# Reading a minibinder's interface with a GINS family protein

The target, a DNA replication complex GINS family protein from Nitrososphaerota: MSQPNPINISFLHTFILQESENEAIQKLDPNFYESLSKYIGDLKNEEYDGVEEKIKNSLLSMVTDIASLLLKLRLEKAISTGSDQSTLLDEEKYILDSQKEMEERKGIILSGILSGKTKLLESTTKNQKPQDD

The starting binder, 73 residues long: DLFAMGLKNFRIYLEAKPALAAAEADDEDDDDEDDEERRRRRRRRRKGREMLEEMGNDPIIQLFMRRYESSAQ

In silico complex, binder last:
């Protein structure tokens, strides 16, 4: 019999160590975040009394913390190293698009500041203001 | 910040382990259970142990546990 789905604390901790120790963005199954979300959902839907409910909530807390840190590490690599982004998952690419826009705007503002021309800086912020301001 | 997260998760494991053991000790004093309730409780305890074993099989938890046991002696 093959092993069931490997989403568990041991896999998550092992993978985050591997991610942390390597400069390249490590490979995950394309369905990883969907599988993780299902694991968390299944765990939340199991109702217990007393000590088992506390253990369940502890496991949920551990999984949530690892998932948050893993996502952060992978996105930080994508931004700072210019690593091959082919190993990023669709959910991460969605987030990265917003980060690229932010870096673009930061560069434009910094250029305006460093130009020493206050009219240029003012023009930049007025023209670039999002409609949802 | 793997170290801080690992330490937090280790403390969570340390609290959970004796809590389940205490609940298992109390199970022997419940004389009013019928057979269906006893089977349900055994299943619940098994699931609790499985979750705790998942935590305990984690290599980061094991690393902290080894260092903790060394310093406690």
């Amino acid at each position: 019999m093959s092993q069931p789905n490997p989403i568990n604390i041991s896999f998550l901790h092992t993978f985050i160590l591997q991610e942390s120790e390597n400069e390249a963005i490590q490979k995950l199954d394309p369905n990883f975040y969907e599988s993780l979300s299902k694991y968390i959902g299944d765990l939340k839907n199991e109702e217990y009394d007393g000590v088992e409910e506390k253990i369940k909530n502890s496991l949920l807390s551990m999984v949530t913390d690892i998932a948050s840190l893993l996502l952060k590490l992978r996105l930080e690599k994508a931004i700072s190293t210019g690593s091959d982004q082919s190993t990023l998952l669709d959910e991460e690419k969605y987030i990265l698009d917003s980060q690229k826009e932010m870096e673009e705007r930061k560069g434009i503002i910094l250029s305006g500041i460093l130009s020493g021309k206050t009219k240029l800086l003012e023009s930049t912020t007025k023209n670039q203001k999002p409609q949802d301001d | 910040d793997l170290f801080a997260m690992g330490l937090k998760n280790f403390r969570i494991y340390l609290e959970a382990k004796p809590a389940l053991a205490a609940a298992e000790a109390d199970d022997e004093d419940d004389d009013d259970e019928d057979d269906e309730e006893r089977r349900r409780r055994r299943r619940r305890r098994r699931k609790g142990r499985e979750m705790l074993e998942e935590m305990g099989n984690d290599p980061i938890i094991q690393l902290f546990m080894r260092r903790y046991e060394s310093s406690a002696q």

The site is mostly helical. Target Ile16, Leu17, Ile55, Leu59, Met62, Ile66 and Leu69 offer hydrophobic surface, His13 and Asp65 add polar groups, and a loop carrying Tyr48 and Asp49 lies beside Glu52. All structures and changes in binding here are predictions, not measurements. Each variant is made from, and compared with, the best design so far, called the incumbent. Mutations are always in the binder.

## Helices 2 and 3

My guess, going by the prediction, is that Ala23Val with Arg45Gln weakens binding. Binder Val23 rests on target Val51 as alanine did, but in helix 2, neutral Gln45 gives up arginine's salt bridge to target Glu52. That loss is a plausible cause, though the mutations are not separated.

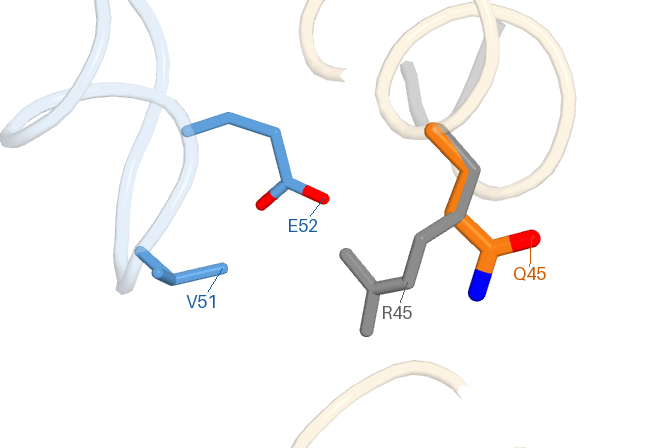
Arg45Gln near target Val51 and Glu52, with the old side chain gray, the new one orange and target residues blue. Each close-up shows one of several predicted models, with close polar atoms joined by dashes; the description keeps to bonds found in a majority of the models.

What the Met55Lys variant does to predicted binding is reduce it sharply. In helix 2, binder Met55 lies against target Ser58, Leu59 and Met62, whereas the lysine variant cannot be placed reliably. Burying a charge on this largely hydrophobic surface is probably costly.

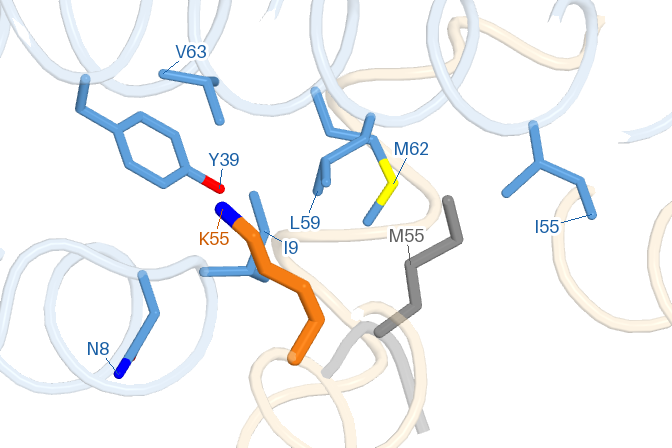
Met55Lys, laid onto the earlier design's pose, near target Ile55, Leu59 and Met62.

With Ile61Asp in place, the binder is predicted to fall far behind the incumbent. Ile61, in helix 3, only grazes target Met62, so direct contact hardly explains why the modelled complex becomes uncertain. Aspartate may disturb the binder's own packing.

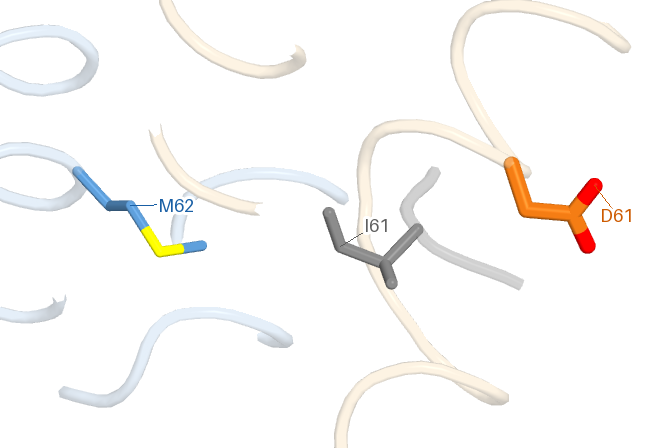
Ile61Asp, laid onto the earlier design's pose, beside target Met62.

With Arg45Trp and Ile60Thr, predicted binding weakens greatly, and no dependable binding mode emerges. Tryptophan cannot replace binder Arg45's salt bridge to target Glu52, and threonine adds a hydroxyl where Ile60, in helix 3, leaned on target His13. Either could be responsible.

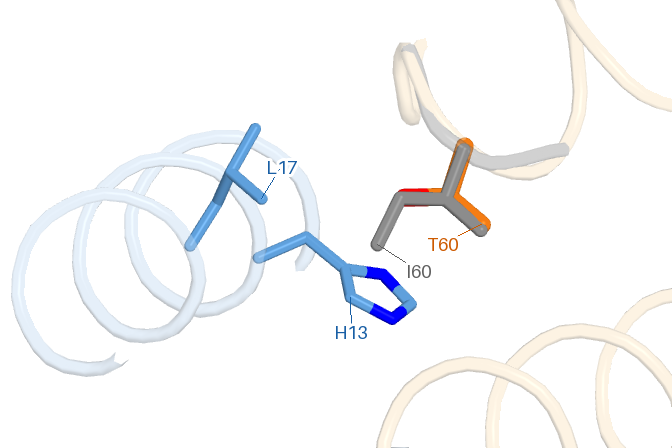
Ile60Thr beside target His13 and Leu17.

## The central surface and its rims

Ile12Tyr in helix 1 and Arg44Met in helix 2 together leave predicted binding about as it is. Binder Tyr12 keeps target Ser58 and trades Met62 for Ser61. Binder Met44 stays on target Tyr48 but loses the Glu52 salt bridge, which seems dispensable unless the tyrosine compensates.

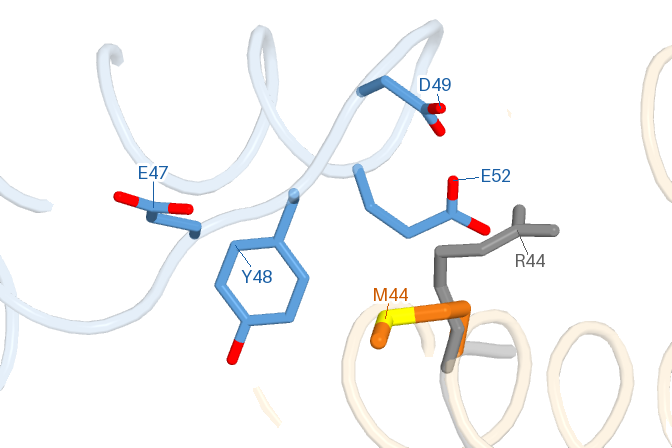
Arg44Met near target Tyr48, Asp49 and Glu52.

Due to Met51Ser, the modelled interaction is undermined. From helix 2, binder Met51 spans target Tyr48, Ile55, Lys56 and Leu59, while serine only brushes Ile55 and Leu59. A small polar side chain probably leaves this hollow underfilled.

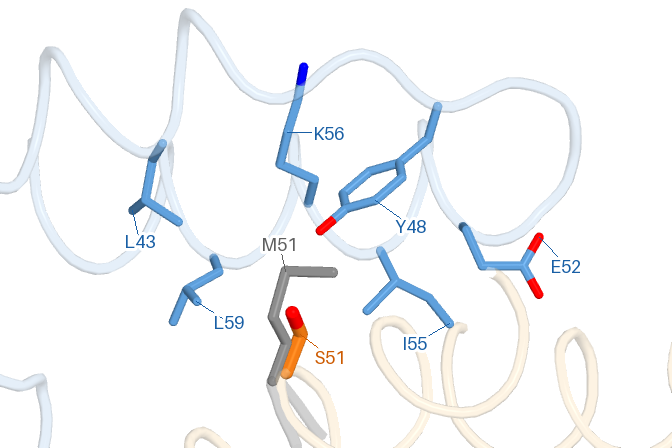
Met51Ser among target Tyr48, Ile55, Lys56 and Leu59.

I expect that Asn9His with Arg44Lys strengthens binding. In helix 1, binder His9 keeps asparagine's hydrogen bond to target His13 and its packing on His13 and Met62, then adds a hydrogen bond to Asp65 and contact with Ile66. Binder Lys44 forms salt bridges with both target Asp49 and Glu52. Either may contribute, and both carry forward in the new incumbent.

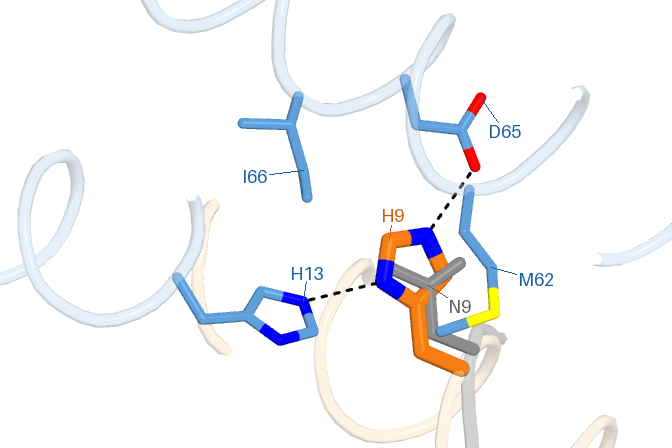
Asn9His among target His13, Met62, Asp65 and Ile66.

## Around target His13 and along helix 1

What Leu2Phe with Asp58Tyr does to predicted binding is essentially nothing. At the start of helix 1, Phe2 covers target Ile16 and Leu17 as leucine did, and also touches Leu69. In the binder's loop, Tyr58 keeps target Ser10 but loses the hydrogen bond to His13. A gain may be offsetting a loss.

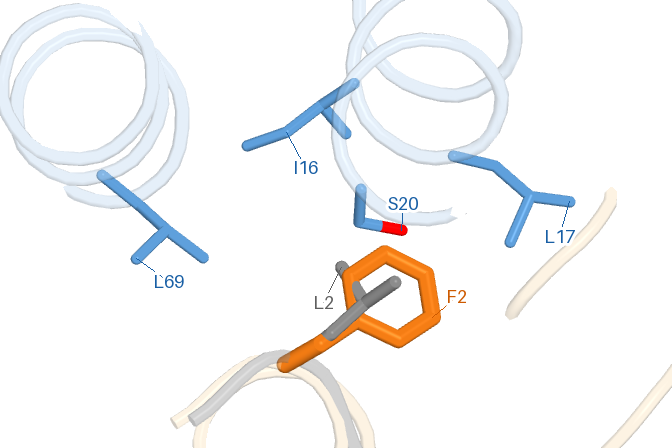
Leu2Phe near target Ile16, Leu17, Ser20 and Leu69.

With His9Thr in place, the binder underperforms the incumbent in the prediction. Threonine retains only target Met62, losing Ile66 and the hydrogen bonds to His13 and Asp65. This single mutation supports the value of binder His9, whose ring apparently spans polar partners that threonine cannot reach.

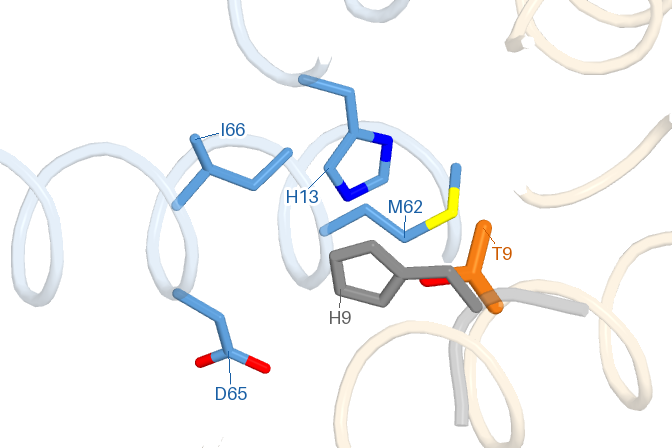
His9Thr among target His13, Met62, Asp65 and Ile66.

With Ile60Val, predicted binding improves, and this variant becomes the incumbent. Both side chains sit on target His13 and Leu17, so the contacts do not explain the gain. Being one carbon smaller may let valine settle more comfortably.

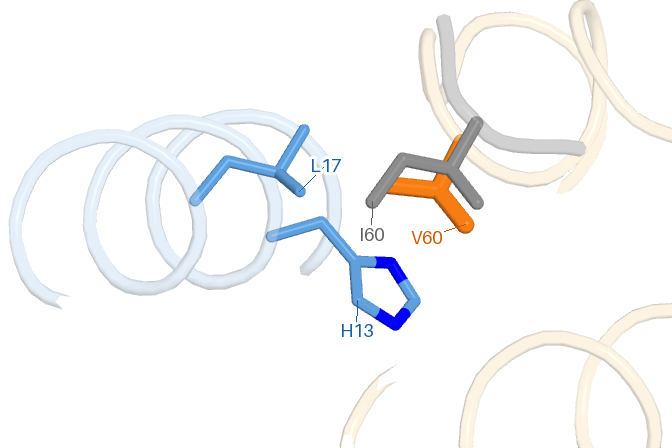
Ile60Val beside target His13 and Leu17.

Glu15Asp, in helix 1 of the binder, leaves predicted binding about where it was. Neither residue makes lasting contact with the target, and the charge is conserved, so there is little for the interface to register.

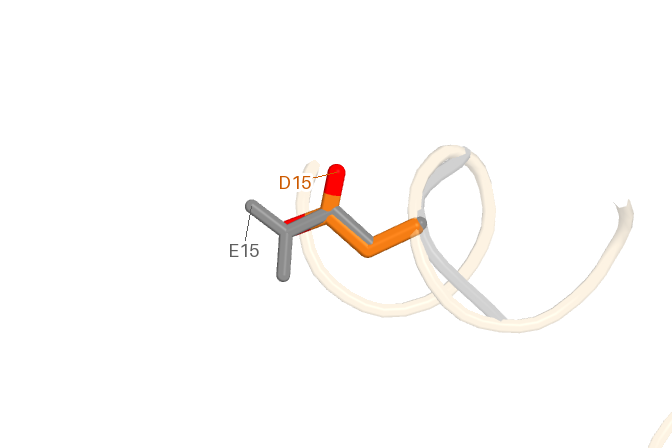
Glu15Asp, with no target residue close enough to be drawn.

Due to Leu2Asn and Ala19Ser, both in helix 1, the predicted interaction is weakened. Binder Asn2 exchanges packing on target Ile16, Leu17 and Leu69 for a hydrogen bond to Ser20. Binder position 19 just skims target Val51 either way, which makes the lost hydrophobic cover the likelier cause.

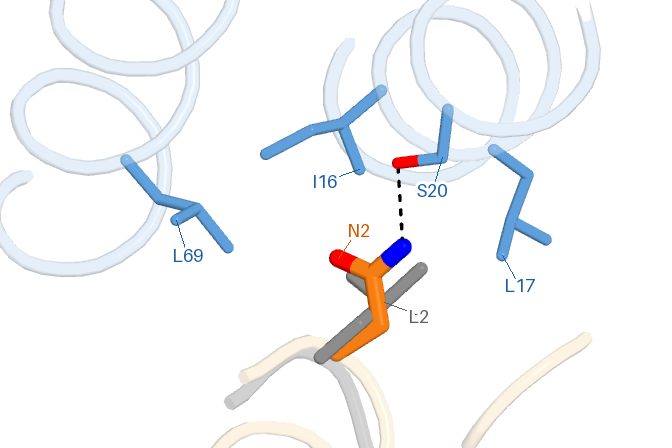
Leu2Asn near target Ile16, Leu17, Ser20 and Leu69.

## The acidic rim and the binder's loop

My reading of the prediction is that Lys44Ser with Lys47Glu leaves binding essentially unchanged. Binder Ser44 still touches target Tyr48 and Glu52 but forms no salt bridges. Binder Glu47, also in helix 2, stays on target Tyr48 and gains a hydrogen bond to it, despite lying near the like-charged Glu46. Water may soften charge effects at this rim.

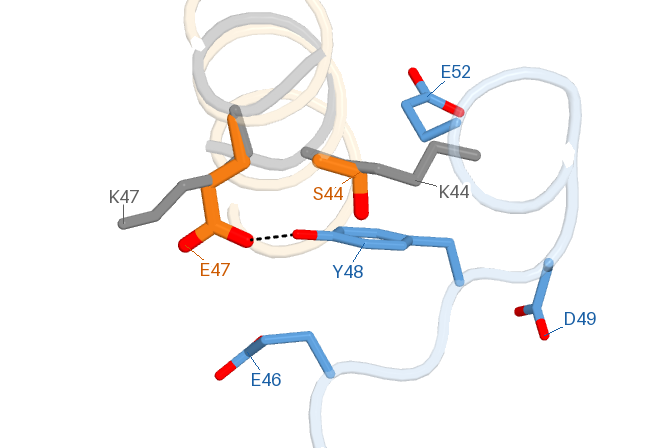
Lys44Ser and Lys47Glu near target Glu46, Tyr48, Asp49 and Glu52.

What the Asp58Ser and Met65Gln variant does to predicted binding is improve it, and both mutations join the incumbent. Binder Ser58 lets go of target Ser10 but keeps the hydrogen bond to His13, which binder Ile61 now touches too. Binder position 65, in helix 3, has no stable target contact before or after. The smaller loop residue may let helix 3 sit closer, though an indirect effect of glutamine remains possible.

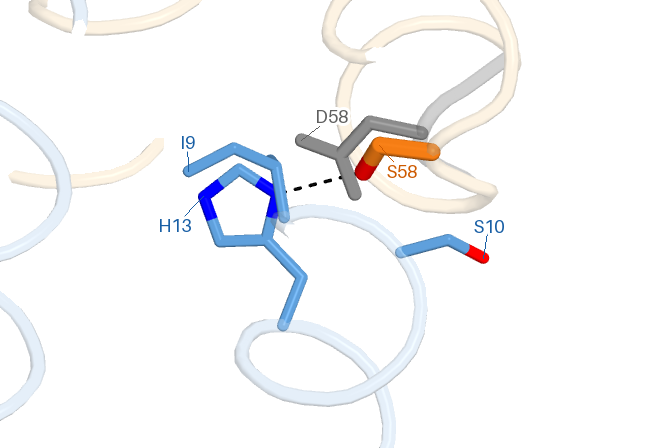
Asp58Ser near target Ile9, Ser10 and His13.

With Met55Leu and Ser58His in place, the binder is expected to trail the incumbent badly. Binder Leu55 keeps target Leu59 and Met62 and adds target Ser58. Binder His58, however, loses hold of target His13, while binder Val60 parts from target Leu17 and Ile61 from His13. This suggests a displaced loop, but leucine's branched shape could also be at fault.

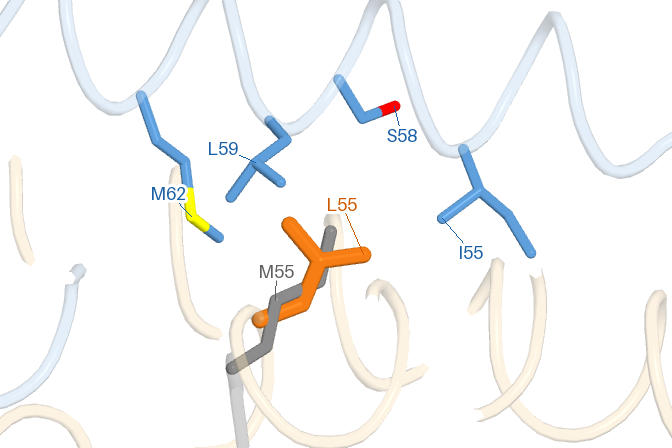
Met55Leu among target Ile55, Ser58, Leu59 and Met62.

With Lys44Glu and Glu54Asp, predicted binding holds steady. Binder Glu44 faces the like charges of target Asp49 and Glu52, yet keeps Tyr48 and hydrogen-bonds to the Asp49 backbone. Further along helix 2, the shorter Asp54 loses target Tyr39 and Leu59, but keeps the hydrogen bond to the Ile9 backbone and adds one to that of Ser10. These backbone bonds may make up for the losses.

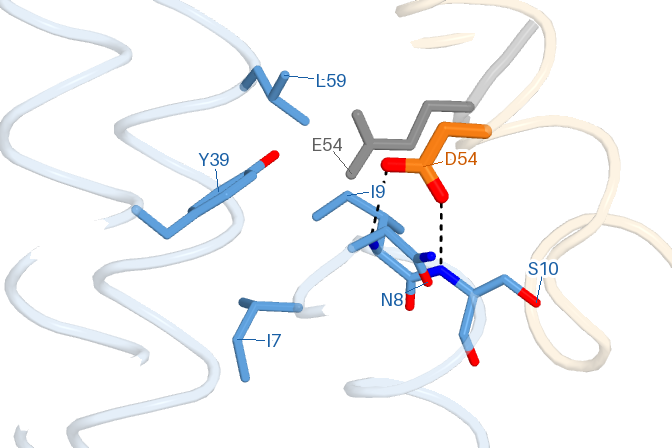
Glu54Asp near target Asn8, Ile9, Ser10, Tyr39 and Leu59.

Lys44Trp in helix 2 and Ser58Asp in the loop together weaken predicted binding. Binder Trp44 lies across target Tyr48, Asp49 and Glu52 without salt bridges. Binder Asp58 still hydrogen-bonds to target His13, but binder Ile61 loses its contact there. That mirrors the earlier change to serine and hints that serine helps, although tryptophan may share the cost.

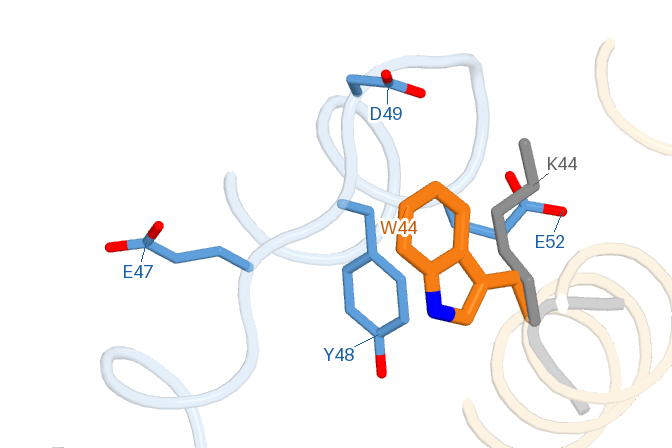
Lys44Trp near target Tyr48, Asp49 and Glu52.

## What the target asks of a binder

The best design carries Asn9His, Arg44Lys, Asp58Ser, Ile60Val and Met65Gln, and is predicted to bind far better than the starting one.

Its sequence: DLFAMGLKHFRIYLEAKPALAAAEADDEDDDDEDDEERRRRRRKRRKGREMLEEMGNSPVIQLFQRRYESSAQ

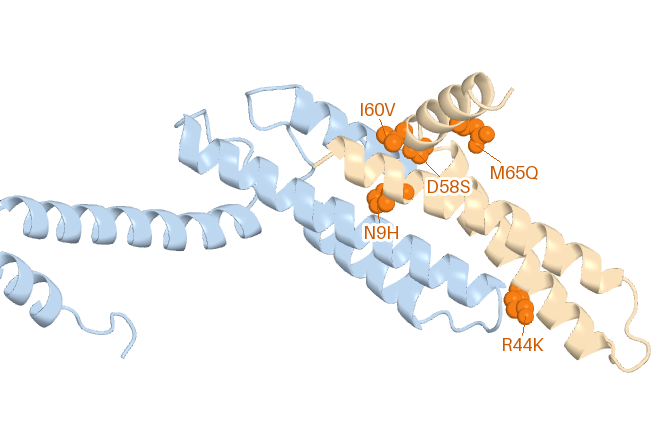
The final complex, with the target pale blue, the binder pale orange and side chains that differ from the start as orange spheres.

The predictions favor hydrophobic side chains on the target's hydrophobic surface: methionine at binder positions 51 and 55 over target Ile55, Leu59 and Met62, and leucine or perhaps phenylalanine at binder position 2 over target Ile16 and Leu17. Around target His13, they favor binder His9, which also reaches target Asp65, along with valine at position 60, isoleucine at 61 and, less certainly, a small hydrogen-bonding serine at 58.

An acidic residue at binder position 54 suits the backbone of target Ile9. The salt bridge from binder Arg45 to target Glu52 looks worth keeping, though it is never tested alone, while positions 44 and 47 appear more forgiving.

The predictions argue against lysine at binder position 55, aspartate at 61, and short polar side chains at 51 and probably 2. They also disfavor threonine at 9, where a side chain does best by both packing against the target and reaching its polar groups.